User: The target is the DUF2383 domain-containing protein from Sneathiella.
Target sequence: MQKRTIKMLNGLVNRCEDARDFYTSAARQTKNEELRDIFRKMASTRESIIINLKTHANSLASELNDGGTLSGQASTIFKLLKAKVGDTDISLVKELEAAENRTLEDFQKALESNPPEATRSLIERQMRILTKTHNHMKYMKEKLKKAA
Starting minibinder: SLSPRERRESRQLKRDLSAALDDFAARDGGRPTELVRLGRNVLPTLVGDPSNSGAIFLARYMVEVAREIKARQ

Predicted complex (target, then binder):
């Protein structure tokens, strides 16, 4: 039970670490000040969730392993696509919003694995945060689509 | 183990990615660039695992950019 719970938490942390790094890279690449501020907020929110998940794993007398991250590949792809085509903000926001939906699905699957009550409560709290950020990205996606 | 739906989605994404990378390579005069090499050599294996949400995002983002550029032509 505890080993399975730690493995599940590690998977969720890895998803959030990728998202944090993607938002950080996106913030550095966009020329749109409103998007830059939002991406920085999204990255900061992901960092908080990562800390909460890791702190919970520590309370279970275990450290989460860093998964292989895609931060290097993401940075390379973002830079090269921007250099090649310039403004990719609408495509980027569309796919970041879709990725947040997949992250929510992963958190929902973690709840469906029937984790211990303390772990369930933690996951539910993080999902409320993720839902708010997802709604913000949905708003930005629609705003950008109307301005195009 | 992948479900039949997950296998279909993975294969479709790999095909879409391959097409997008071909479009990027054609725009560079046919010679593979760092972007094209990364997309061809690293992402296809990673997107085969649906739990690799980051790799799926990166592949989908490249596909969406390629489609958006093509739509502007």
């Amino acid at each position: 039970m505890q080993k399975r719970t730690i493995k599940m938490l590690n998977g969720l942390v890895n998803r959030c670490e990728d998202a944090r790094d993607f938002y950080t890279s996106a913030a550095r690449q966009t020329k749109n000040e409103e998007l830059r501020d939002i991406f920085r907020k999204m990255a900061s929110t992901r960092e908080s969730i990562i800390i909460n998940l890791k702190t919970h794993a520590n309370s279970l007398a275990s450290e989460l392993n860093d998964g292989g991250t895609l931060s290097g590949q993401a940075s390379t792809i973002f830079k090269l696509l921007k250099a090649k085509v310039g403004d990719t903000d609408i495509s980027l926001v569309k796919e970041l919003e879709a990725a947040e939906n997949r992250t929510l699905e992963d958190f929902q699957k973690a709840l469906e694995s029937n984790p211990p009550e303390a772990t369930r409560s933690l996951i539910e709290r993080q999902m409320r945060i993720l839902t708010k950020t997802h709604n913000h990205m949905k708003y930005m996606k629609e705003k950008l689509k109307k301005a195009a | 183990s992948l479900s039949p739906r997950e296998r279909r989605e993975s294969r479709q994404l790999k095909r879409d990615l391959s097409a997008a990378l071909d479009d990027f390579a054609a725009r560079d005069g046919g010679r593979p660039t760092e972007l094209v090499r990364l997309g061809r050599n690293v992402l296809p294996t990673l997107v085969g695992d649906p739990s690799n949400s980051g790799a799926i995002f990166l592949a989908r983002y490249m596909v969406e950019v390629a489609r958006e550029i093509k739509a502007r032509q």

Expert: Every structure and every effect on binding here is a computational prediction, not a measurement.

User: Summarise the binding consequence of the binder mutations Gly54Ser/Tyr61Phe/Val65Ala.

Expert: Reduced binding is predicted, so the starting design remains the reference. On binder helix 3, Ser54 gains a hydrogen bond to target Asp18. However, Phe61 lacks the hydroxyl that bonds to target Thr88 and loses target Ile77, while the shorter Ala65 no longer reaches Thr88. These losses may outweigh the gain.

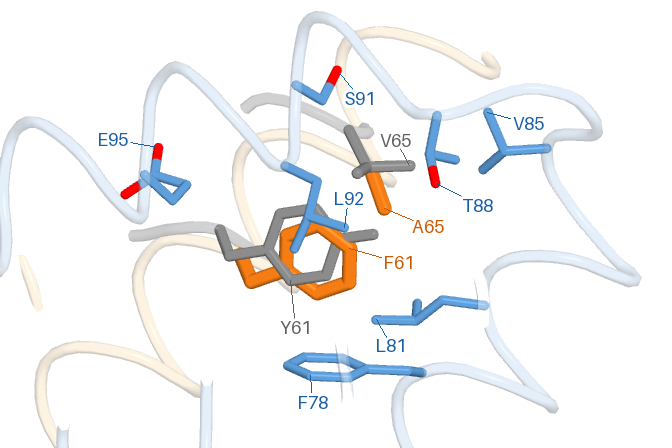
Tyr61Phe and Val65Ala, with old side chains gray, new ones orange, and target residues including Leu81 and Thr88 blue. Each close-up shows one of several predicted models, with close polar atoms joined by dashes; the text goes by what most predictions agree on, which may be fewer bonds.

User: True or false: Leu46Asn/Ile56Leu/Arg60Tyr would boost affinity.

Expert: False; predicted affinity drops sharply, and the binder cannot be placed reliably. Binder Leu46 and Ile56 only graze the target, whereas Arg60 forms a salt bridge with target Glu95. Losing that charge pair is a plausible cause, though this step does not isolate it.

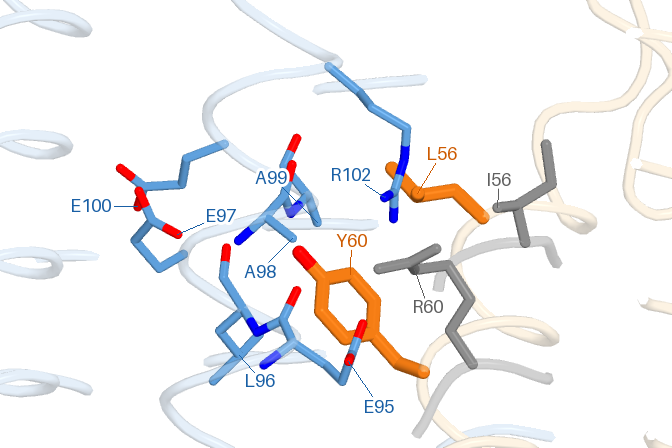
Arg60Tyr and Ile56Leu laid onto the reference pose, near target Glu95 and Arg102.

User: With Arg60Ile/Met62Ile/Val65Ala, does the binder become less sticky?

Expert: Yes, far less sticky in the model, with no dependable bound arrangement. Helix 3 gives up the charge that pairs with target Glu95, and shorter side chains at 62 and 65 probably pack less well against target Ile77, Leu81 and Thr88.

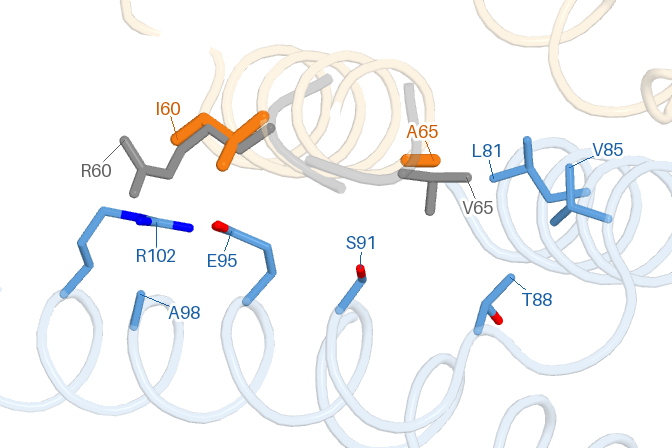
Arg60Ile and Val65Ala overlaid on the reference pose, near target Leu81, Thr88 and Glu95.

User: Could Phe57Asn cost the binder some of its grip?

Expert: Yes, the predicted grip loosens. Phe57 on helix 3 nestles among target Phe22, Phe78, Glu95, Leu96 and Ala99. Asparagine keeps only Phe22 and adds a hydrogen bond to target Arg102, while binder Arg60 loses its salt bridge. A small polar group seems ill suited to this mostly hydrophobic pocket.

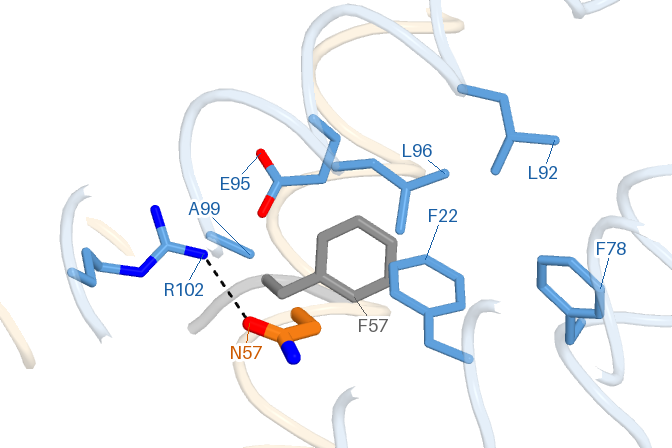
Phe57Asn among target Phe22, Phe78, Leu96 and Arg102.

User: Does Leu35Ile/Phe57Tyr/Glu68Arg render the binder less effective?

Expert: Yes, it is predicted to bind far less effectively, and its position becomes uncertain. In the reference, Leu35 on helix 2 rests on target Ile77, Leu80 and Leu81, while binder Glu68 is peripheral. Altered branching at 35 or a buried hydroxyl at 57 could disrupt packing.

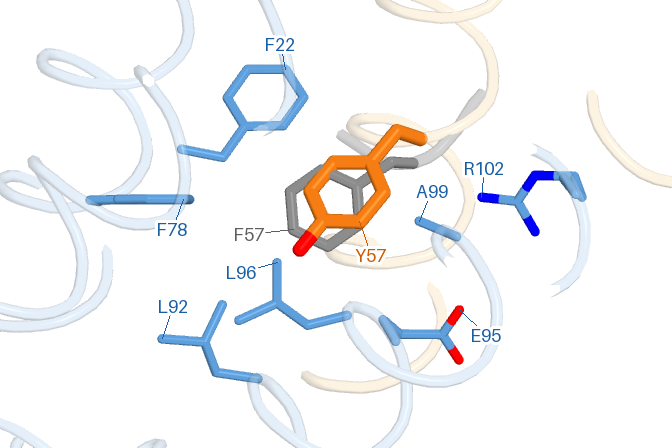
Phe57Tyr laid onto the reference pose, among target Phe22, Phe78 and Leu96.

User: Does Glu68Leu make this binder stickier?

Expert: No, it is modelled as about equally sticky and is not kept. Glutamate brushes target Ile90 and Ser91, and leucine brushes Asp87 and Ser91. This edge of helix 3 apparently offers leucine little to pack against.

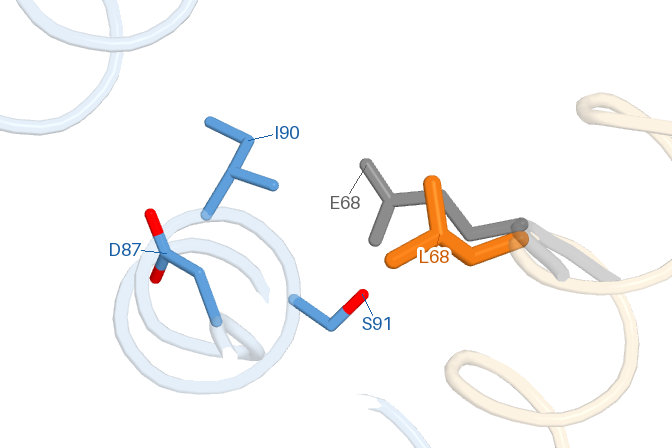
Glu68Leu beside target Asp87, Ile90 and Ser91.

User: Summarise what Phe24Trp/Phe57Leu/Leu58Trp does to binding.

Expert: Predicted binding is greatly reduced, and no convincing complex emerges. Binder Leu58 normally fits against target Phe22, Leu70, Ala74 and Ile77, where tryptophan may be too bulky. Removing the ring at 57, or enlarging helix 1's Phe24 against target Leu81 and Lys84, could also contribute.

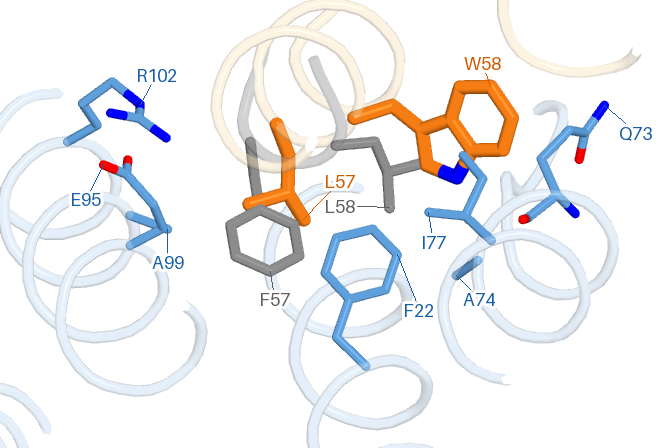
Leu58Trp and Phe57Leu overlaid on the reference pose, near target Phe22, Ala74 and Ile77.

User: True or false: Leu38Tyr/Asn52Glu/Arg72Tyr would raise affinity.

Expert: False; computed affinity falls steeply, leaving the binding mode unclear. Leu38 on helix 2 lies against target Gln73, Thr76 and Ile77, which tyrosine might crowd. The binder's loop residue Asn52 and helix 3 residue Arg72 have little contact to lose.

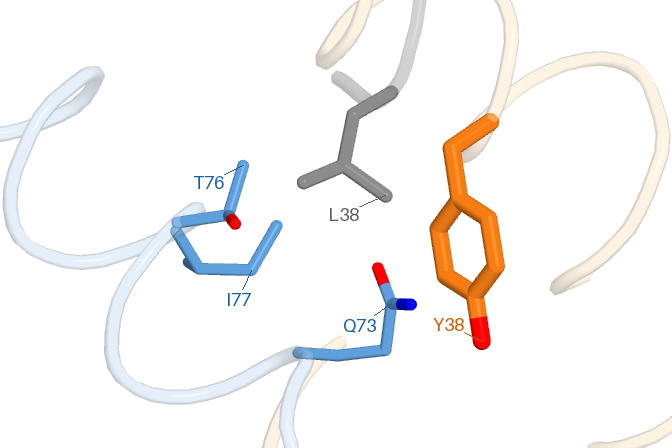
Leu38Tyr beside target Gln73, Thr76 and Ile77.

User: With Phe24Tyr/Glu64Ser/Ile69Val, does the binder become less sticky?

Expert: No, it is predicted to be stickier and becomes the reference. Ser64 trades a salt bridge with target Lys94 for hydrogen bonds to Ser91 and Lys94, and removes a negative charge beside target Glu95, which may ease repulsion. Tyr24 keeps target Leu81 but loses Lys84. Val69 still touches target Val85, whose backbone now bonds to binder Arg72. No single mutation can take the credit.

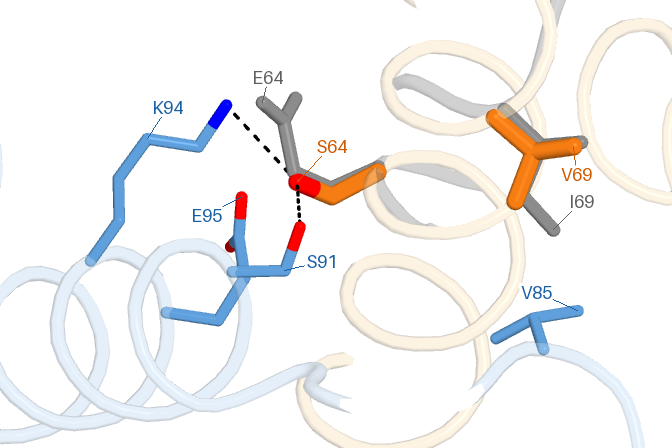
Glu64Ser and Ile69Val near target Val85, Ser91, Lys94 and Glu95.

User: Could Gly54Asp cost the binder some grip?

Expert: Yes, the modelled grip loosens drastically, with no trustworthy placement. Binder Gly54 sits close to target Asp18, Phe22 and Leu70. Aspartate probably crowds this spot and repels Asp18.

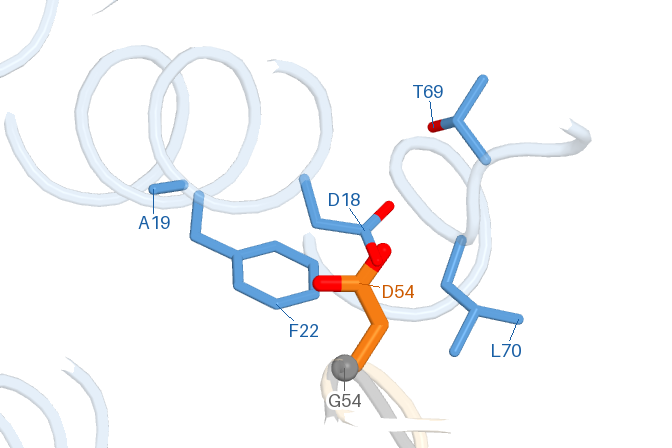
Gly54Asp laid onto the reference pose, near target Asp18, Phe22 and Leu70.

User: Does Leu58Gln make the binder less effective?

Expert: Yes, far less effective by prediction, and no clear docking remains. Glutamine is near leucine in size, so the likely problem is burying a polar amide against the hydrophobic target residues Phe22, Leu70, Ala74 and Ile77.

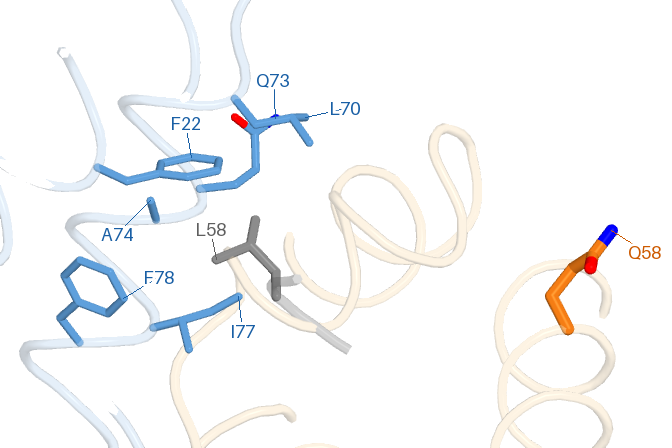
Leu58Gln overlaid on the reference pose, among target Phe22, Leu70, Ala74 and Ile77.

User: Does Thr45Ile make the binder stickier?

Expert: Yes, stickier in the model, and the mutation joins the reference. Thr45 on helix 2 has no consistent partner, whereas isoleucine reaches target Leu70, plausibly extending the hydrophobic interface. Binder Glu6 also gains a salt bridge to target Lys109, and binder Ser53 a hydrogen bond to target Asp18, although some packing on target Gln73, Thr76 and Ala99 is lost.

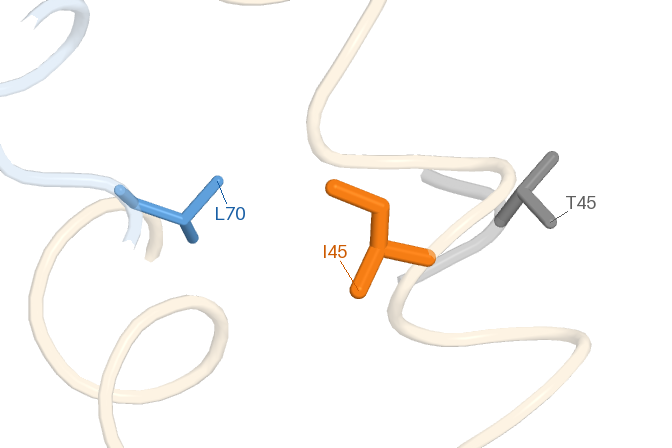
Thr45Ile beside target Leu70.

User: Summarise the binding consequence of Glu6Lys/Asp28Ser/Tyr61Lys.

Expert: Much weaker binding is expected, and the complex is poorly defined. The step removes helix 1's acidic partners for target Lys109 and Lys84. It also puts a charge where binder Tyr61 contacts target Ile77, Phe78, Leu81 and Leu92. Any of these could hurt.

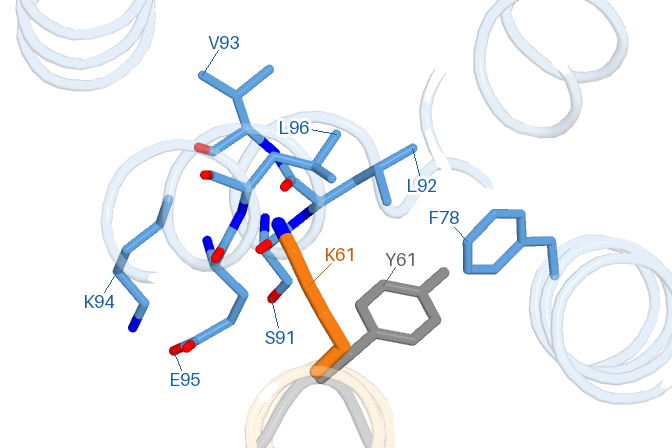
Tyr61Lys laid onto the reference pose, near target Phe78, Leu92 and Glu95.

User: True or false: Ser53Asp/Leu58Arg/Arg60Lys would boost affinity.

Expert: False; predicted affinity plunges, with no reliable fit. Arg58 would bring charge against target Leu70, Ala74 and Ile77. Binder Ser53 hydrogen-bonds to target Arg15 and Asp18, and aspartate might repel the latter. Lys60 at least preserves the charge facing target Glu95.

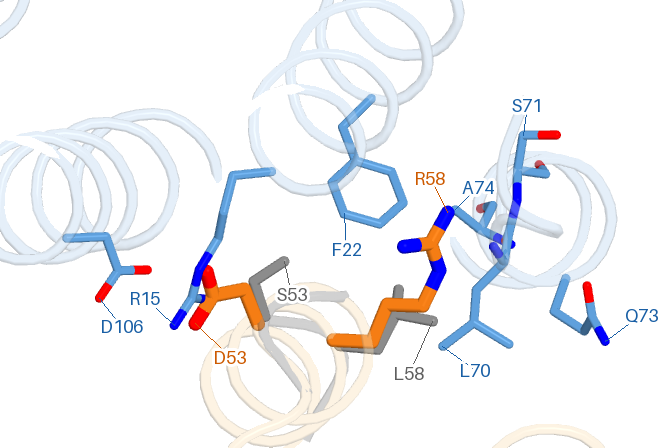
Leu58Arg and Ser53Asp overlaid on the reference pose, near target Arg15, Leu70 and Ala74.

User: With Leu38His/Ala55Ser/Phe57Tyr, is the binder less sticky?

Expert: Yes, much less sticky as computed, and its orientation is in doubt. Each mutation adds polarity: at 38 against target Thr76 and Ile77, at 55 near target Leu70, and at 57 in the aromatic pocket. Burying those groups may be costly.

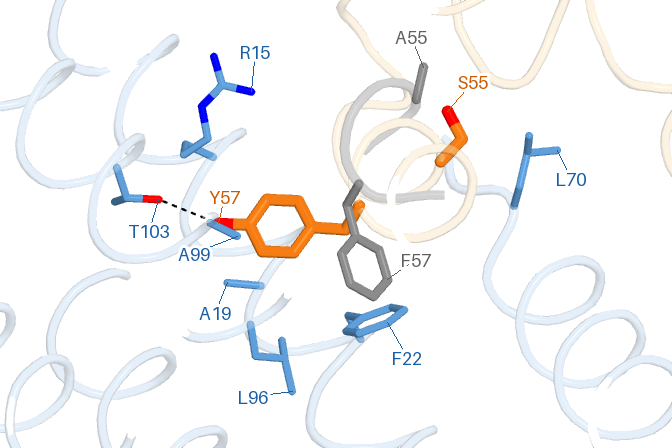
Phe57Tyr and Ala55Ser near target Phe22, Leu70 and Leu96.

User: Could Glu34Leu/Leu35Pro/Gly54Lys weaken the grip?

Expert: Yes, the predicted grip loosens severely, without a credible bound structure. Binder Glu34 and Leu35 both lean on target Leu80, and proline may distort their helix. Lysine may also be too large where the backbone of binder Gly54 now bonds to target Asp18.

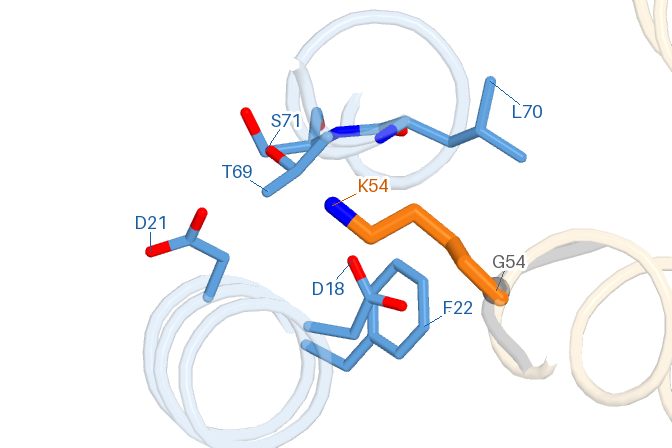
Gly54Lys laid onto the reference pose, near target Asp18, Phe22 and Leu70.

User: Does Arg27Leu/Pro44Ala/Glu68Asp render the binder less effective?

Expert: No, it is predicted to bind more effectively, and all three mutations are kept. Leu27 still touches target Lys84, Asp68 retains the reference's hydrogen bond to target Ser91, and position 44 still has no steady partner, so these contacts do not explain the gain. Removing a positive charge near Lys84 or a proline from helix 2 might help. Binder Leu38 and Asn41 also pick up contacts with target Gln73.

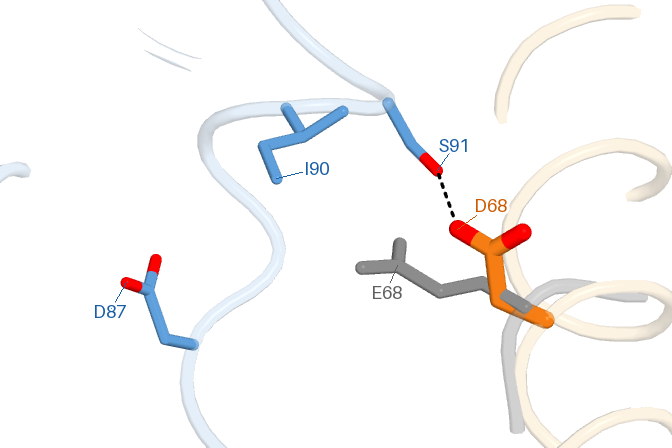
Glu68Asp beside target Asp87, Ile90 and Ser91.

User: Which design is best overall, and what does this target want?

Expert: The best carries Phe24Tyr/Arg27Leu/Pro44Ala/Thr45Ile/Glu64Ser/Glu68Asp/Ile69Val and is predicted to bind far better than the start, with a confidently modelled interface.
Final sequence: SLSPRERRESRQLKRDLSAALDDYAALDGGRPTELVRLGRNVLAILVGDPSNSGAIFLARYMVSVARDVKARQ

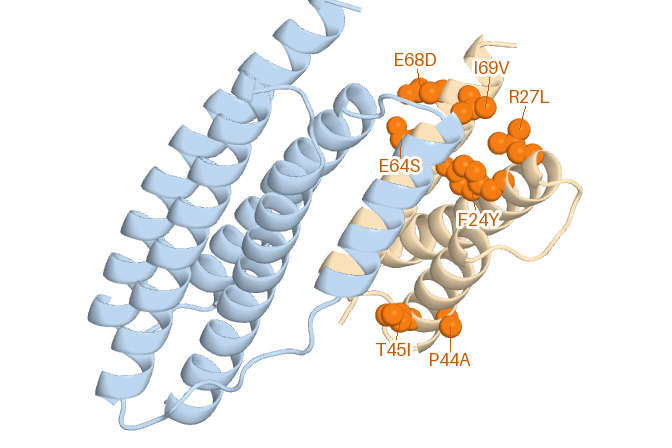
The final complex, with the target pale blue, the binder pale orange and side chains that differ from the start as orange spheres.

The predictions favor a hydrophobic core on binder helix 3: Phe57 against target Phe22 and Phe78, Leu58 against target Leu70, Ala74 and Ile77, and Tyr61 with Val65 around target Leu81 and Thr88. Helix 2 extends it with the aliphatic Leu35, Leu38 and Ile45. Single mutations support the choices at 45, 57 and 58; the others rest on contacts and combined steps.

Around that core, they favor short hydrogen-bonding side chains at binder positions 53 and 64, and charged partners for target Lys109, Lys84 and Glu95 at binder positions 6, 28 and 60. Position 68 appears tolerant. They disfavor polar or charged replacements in the core and a bulky or acidic residue in place of Gly54, and, less certainly, larger rings at 38, 57 or 58 and proline within helix 2.